# Single-residue changes in a nanobody directed at a core-binding domain protein

The target is a core-binding (CB) domain-containing protein from Eubacteriales, possibly a single domain of it.

Target sequence: MSQVNVKKRGTKWQYVFEGAKIDGKRKRITKSGFRTKKEALEAGVAALAEYNNAGAHFEPSEISVSDYMDYWYKNYTLTNCKYNTQQGYGRIIKNHIKPAIGLYKLKSLTPSILQEFINGKYKSGYSKNYLINMITVLSGSLK

Starting nanobody: DVQLQASGGGSVQAGGSLRLSCVASQNVSGFLLLGWYRQVPGSQRERVALIILRNIDYAGSVEGRFTISRDNAKNSIYLQMNNLKPEDSAVYYCRAITFGDYWGQGTQVTVSS

Modelled complex:
Amino acid sequence: MSQVNVKKRGTKWQYVFEGAKIDGKRKRITKSGFRTKKEALEAGVAALAEYNNAGAHFEPSEISVSDYMDYWYKNYTLTNCKYNTQQGYGRIIKNHIKPAIGLYKLKSLTPSILQEFINGKYKSGYSKNYLINMITVLSGSLK
Amino acid sequence: DVQLQASGGGSVQAGGSLRLSCVASQNVSGFLLLGWYRQVPGSQRERVALIILRNIDYAGSVEGRFTISRDNAKNSIYLQMNNLKPEDSAVYYCRAITFGDYWGQGTQVTVSS
Repeated sequence: MSQVNVKKRGTKWQYVFEGAKIDGKRKRITKSGFRTKKEALEAGVAALAEYNNAGAHFEPSEISVSDYMDYWYKNYTLTNCKYNTQQGYGRIIKNHIKPAIGLYKLKSLTPSILQEFINGKYKSGYSKNYLINMITVLSGSLK
Repeated sequence: DVQLQASGGGSVQAGGSLRLSCVASQNVSGFLLLGWYRQVPGSQRERVALIILRNIDYAGSVEGRFTISRDNAKNSIYLQMNNLKPEDSAVYYCRAITFGDYWGQGTQVTVSS
């Protein structure tokens, strides 16, 4: 149902299309700065195709593990877990996951990277129960 | 998308042995955690034996009697249960964790006195 429109903004062009409704209002998605109408239209059609494939969108290929963990904590943990679990997961993300693997792009994670992370925590002397909790945060967030 | 198929449960007399098997739909060598839990009706699942990377952890109640192992070529983990006691009666579930947290369907172990 969505279509791409373009309009001139000063000396440059902008594309516009309507996204999903959020809080009862349809979100408009725009990007400006195109030199020609044709460029704006082509960019808009590509963006609309990407939006439809990805939904209301992050750019998943470029999100860091750190930013993804914050997203997951806010949008899953705070709404689905009891307070003590929220606090425990928050500490694991802040003190262990982010410092060790937070700078990786999410798409770059591999089983080997996760295994090295957990092995490093094992060698640091953390209890097996705490390691299981770290593993649970990883599996819950990365599935 | 990992499926786990548990088998090997059954009924035995106290002092007997059973060997549980769990076959995964993909390679188990890349997992963070593999192992066995058990559950008695009305209770939560409890840890029995885990492989956390290369390290093995047993619940105190089964240490010395149970042995966990894996066979990466067969995508399988095993639980050898010796000197079984009536209190070992439970549904035994295998678990595997990597990017997801997966459970088998369970296999009943019943130990009669």

The site is largely helical, combining hydrophobic target residues (P111, L114, I118, I132, I135, L138, L142) with polar ones (Q115, N119, Y122, K128, N129, T136, S139, K143). Numbering runs sequentially along each chain and follows no antibody scheme. All structures and outcomes here are computed, and none has been tested experimentally. Each step makes one change to the reference, the best design so far.

## 1. I52F

Binder I52, in CDR2, rests against target I132. Phenylalanine here gives a predicted loss. The variant cannot be placed reliably on the target, so crowding by the larger ring is only a possibility.

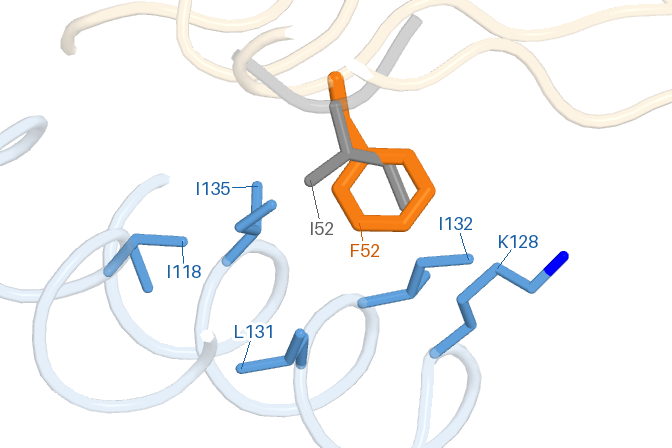
I52F, with the old side chain in gray, the new one in orange and target residues, including I132 and I135, in blue. Only one of the repeated predictions is pictured each time, with dashes for its possible hydrogen bonds; the text follows the consensus of the predictions, so the two can differ.

## 2. G100L

Leucine replaces G100 of CDR3, which grazes target S139 and K143. The variant comes out behind in the prediction. Its binding geometry is uncertain, but the loop may need glycine's small size or backbone freedom.

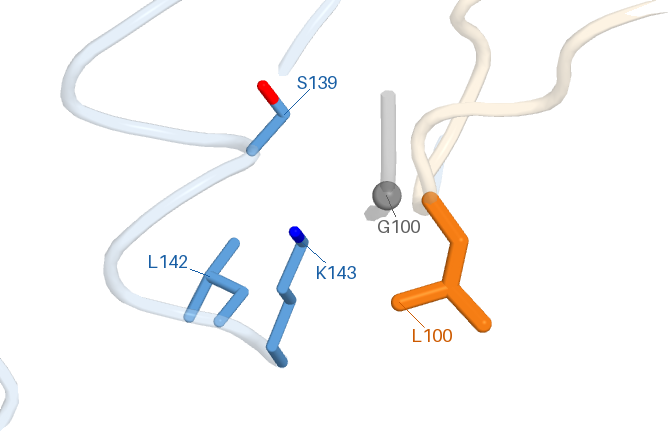
G100L near target S139, L142 and K143.

## 3. F99Y

F99 in CDR3 lies against target L109, T110, P111, L114 and L142, and shares a main-chain hydrogen bond with K143. The change to tyrosine brings a predicted loss. No dependable arrangement emerges, though an added hydroxyl could be costly in such nonpolar surroundings.

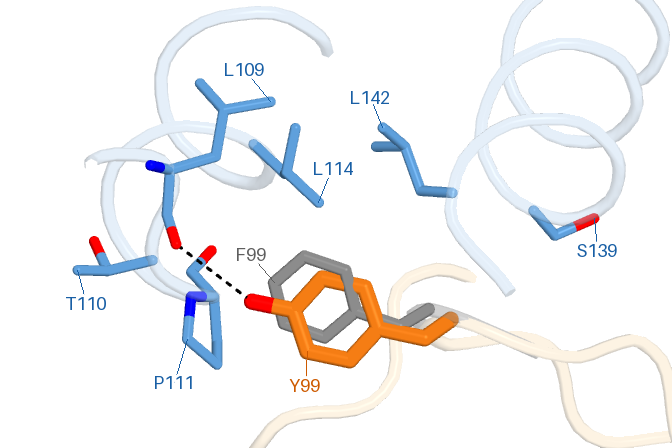
F99Y among target residues including P111, L114 and L142.

## 4. D101L

D101 of CDR3, in marginal contact with target S139, becomes leucine. A large predicted loss follows. The modelled complex is unreliable, and the slight original contact does not explain the result.

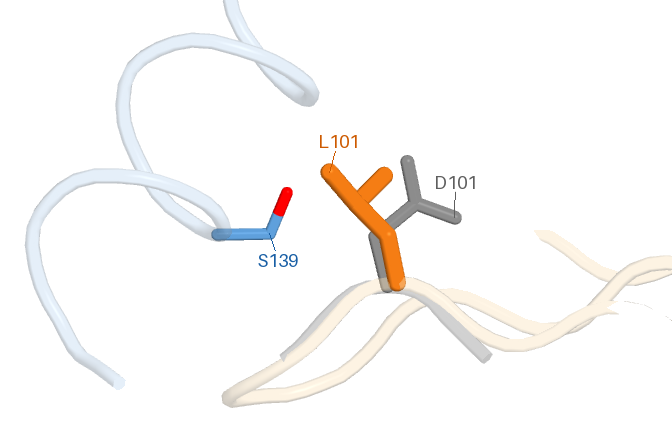
D101L beside target S139.

## 5. F99L

Leucine replaces the binder's F99 ring, which spans the target patch around P111, L114 and L142. The prediction is about level, and the reference keeps phenylalanine. L99 contacts only L114, and the backbone bonds from binder position 99 to K143 and from G30 to Q115 disappear. A smaller, purely nonpolar side chain seems tolerable despite the reduced contact.

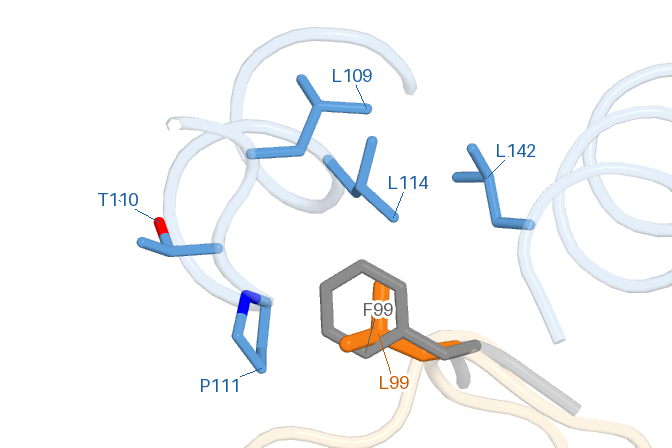
F99L with target L109, T110, P111, L114 and L142.

## 6. I97M

I97 in CDR3 touches target I135 and is changed to methionine. This design comes out far ahead in the prediction and becomes the reference.

M97 retains I135 and also reaches target T136 and S139. Elsewhere in the binder, L32 gains contact with I118, L33 with I135, and the T98 backbone bonds to S139, while F99 loses its bond to K143. The longer, unbranched side chain probably follows the helix more closely and lets neighbouring residues settle against it.

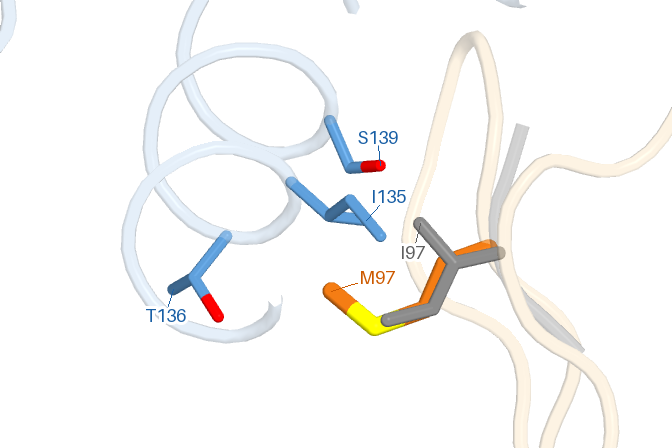
I97M alongside target I135, T136 and S139.

## 7. F31I

F31 of CDR1 hydrogen-bonds to target Q115 through its backbone. With isoleucine, the design falls behind in the prediction. I31 keeps that bond, but binder S29 and G30 lose theirs to Q115, while F99 regains its bond to target K143 and leaves L109. The ring may help shape CDR1 so that its backbone faces Q115.

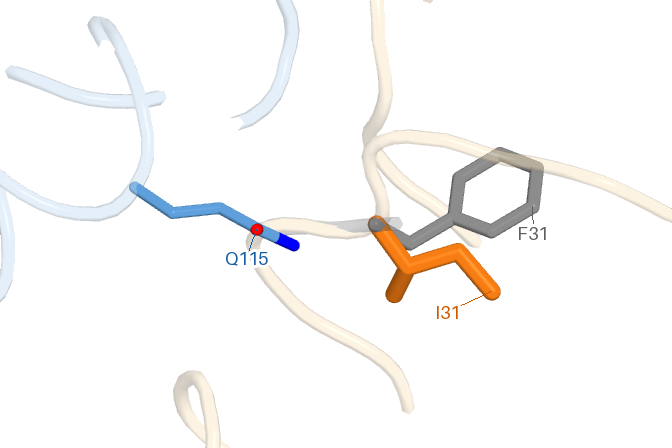
F31I next to target Q115.

## 8. T98R

Arginine replaces T98 in CDR3, whose backbone bonds to target S139. The result is a predicted loss. R98 preserves the bond and adds contact with target P111, so the contacts offer no clear cause. A charge beside this nonpolar patch may be unfavorable.

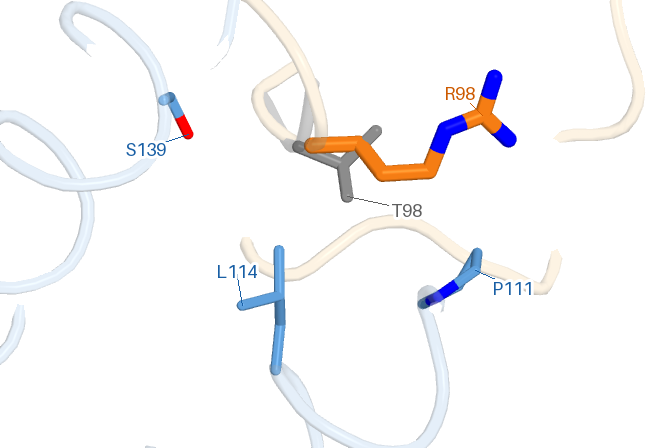
T98R with target P111, L114 and S139.

## 9. G30K

G30 in CDR1, another backbone partner of target Q115, becomes lysine. The prediction hardly moves, and glycine stays. K30 trades the hydrogen bond for contact with target P111, and the two effects may cancel.

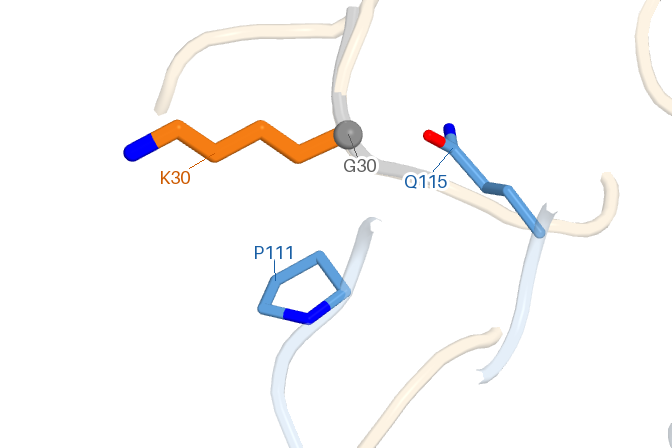
G30K near target P111 and Q115.

## 10. L32I

L32 of CDR1 sits among target L114, Q115, I118 and I135. Its isomer isoleucine produces a large predicted loss. I32 has the same partners, but binder F31 loses its bond to Q115 and L33 its contact with I132. Branching next to the backbone plausibly displaces the adjoining residues.

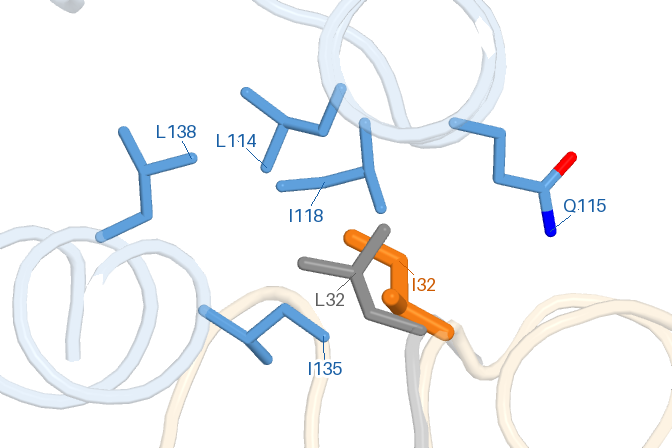
L32I among target L114, Q115, I118, I135 and L138.

## 11. L53V

Valine replaces L53 of CDR2, which contacts target Q115, I118 and N119. The change yields a predicted gain and is carried forward. V53 keeps those partners, and binder L32 now reaches target L138. The shorter side chain may allow the nanobody to sit closer.

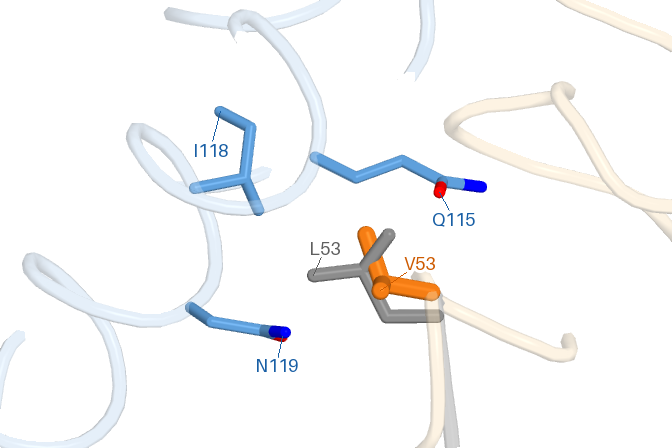
L53V beside target Q115, I118 and N119.

## 12. L50W

L50 in CDR2 only brushes target I132. Tryptophan leaves the prediction essentially unchanged and is not retained. W50 makes fuller contact with I132, which suggests that the position has room for bulk but profits little from it.

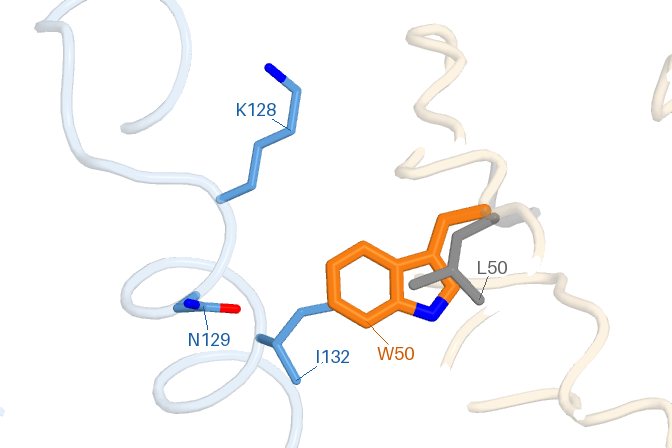
L50W with target K128, N129 and I132.

## 13. G30S

In the current reference, binder G30 makes only glancing contact with target P111 and Q115. Serine gives neither a predicted gain nor a loss, so the reference stands. S30 rests on P111, a contact that seems to add little, as with lysine.

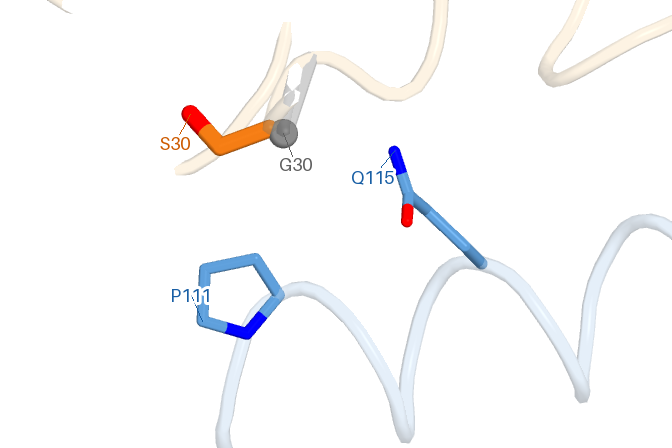
G30S near target P111 and Q115.

## 14. T98L

Binder T98, bonded through its backbone to target S139, now becomes leucine. The variant comes out ahead in the prediction and is the new reference. L98 meets target P111 and gives up the S139 bond, while binder F99 loses contact with T110. Since arginine also reaches P111, the benefit probably depends on covering it with an uncharged, hydrophobic group.

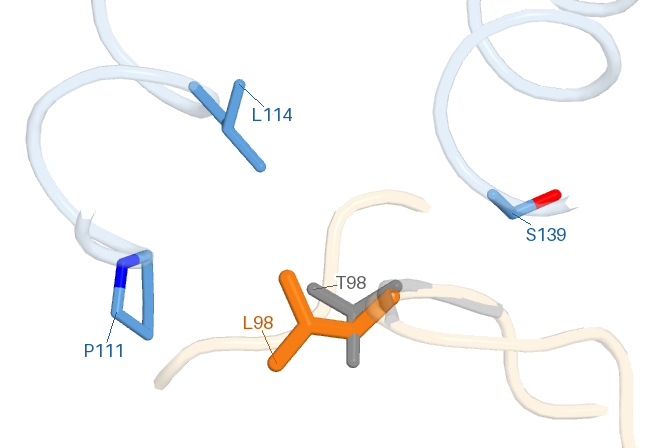
T98L with target P111, L114 and S139.

## 15. L33D

Aspartate replaces L33 of CDR1, which lies across target I132 and I135. The predicted loss is large. D33 touches only I135, and binder M97 parts from target T136. A short carboxylate likely covers these isoleucines poorly and sheds water without finding a compensating partner.

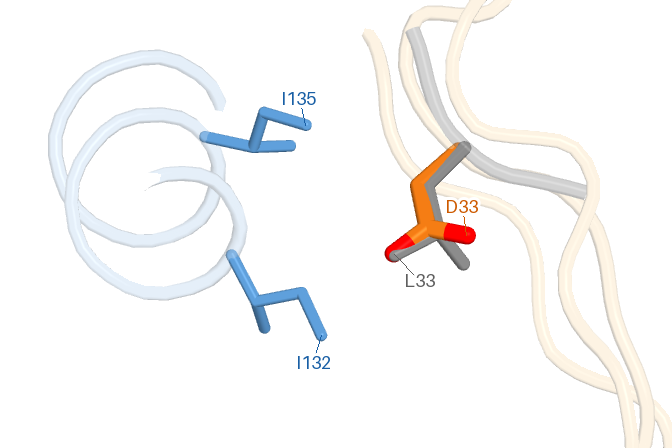
L33D beside target I132 and I135.

## 16. L32E

Binder L32, now contacting target L114, Q115, I135 and L138, is changed to glutamate. The design finishes far behind in the prediction. E32 contacts only I118 and I135, and binder M97 again loses T136. Burying a charge between the hydrophobic helix faces is the likely cost.

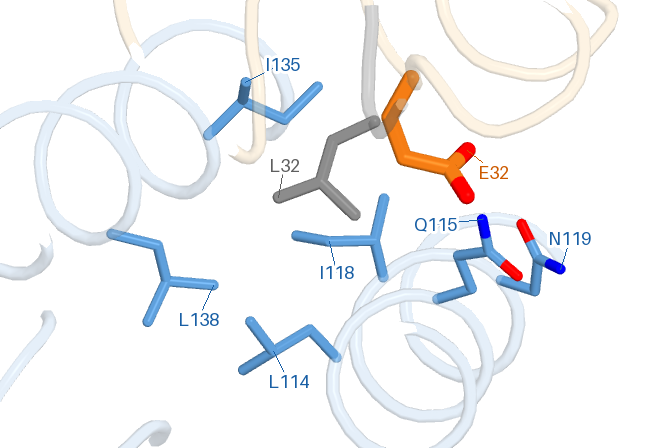
L32E among target residues including L114, I118, I135 and L138.

## Final design and the preferences of the site

The best design carries L53V, I97M and T98L. It comes out far ahead of the start in the prediction, with a confidently modelled interface.

Final nanobody: DVQLQASGGGSVQAGGSLRLSCVASQNVSGFLLLGWYRQVPGSQRERVALIIVRNIDYAGSVEGRFTISRDNAKNSIYLQMNNLKPEDSAVYYCRAMLFGDYWGQGTQVTVSS

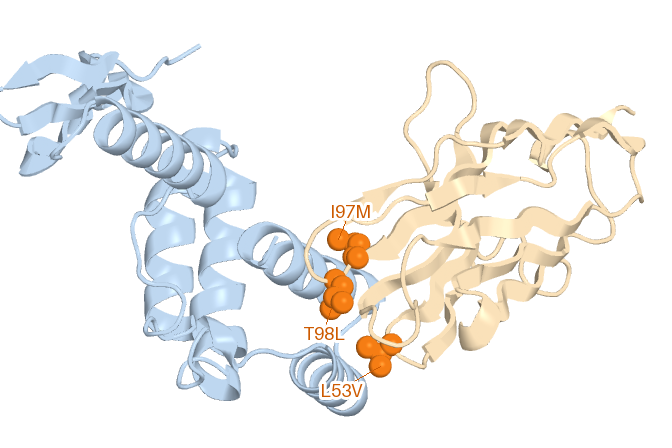
The final complex, with the target in pale blue, the binder in pale orange and side chains that differ from the start as orange spheres.

The predictions favor hydrophobic side chains of the appropriate shape across the target's helices. In CDR1, these are L32 against L114, I135 and L138, and L33 against I132 and I135. In CDR3, they are flexible M97 along I135, T136 and S139, L98 on P111, and F99 on P111, L114 and L142, with leucine also tolerated at 99. In CDR2, compact V53 suits Q115 and I118.

Polar contacts border this core. The backbone of binder residues 29 to 31 bonds to target Q115, with phenylalanine preferred over isoleucine at 31, and the G100 backbone bonds to S139. Binder D57 forms a salt bridge with target K128 and framework R47 bonds to N129, although neither is varied.

The predictions disfavor acidic residues at binder positions 32 and 33, isoleucine at 32, phenylalanine at 52, arginine at 98, tyrosine at 99 and leucine at 100 or 101. Extra contact from positions 30 and 50 brings no predicted benefit, so fit and polarity appear to matter more than added contact alone.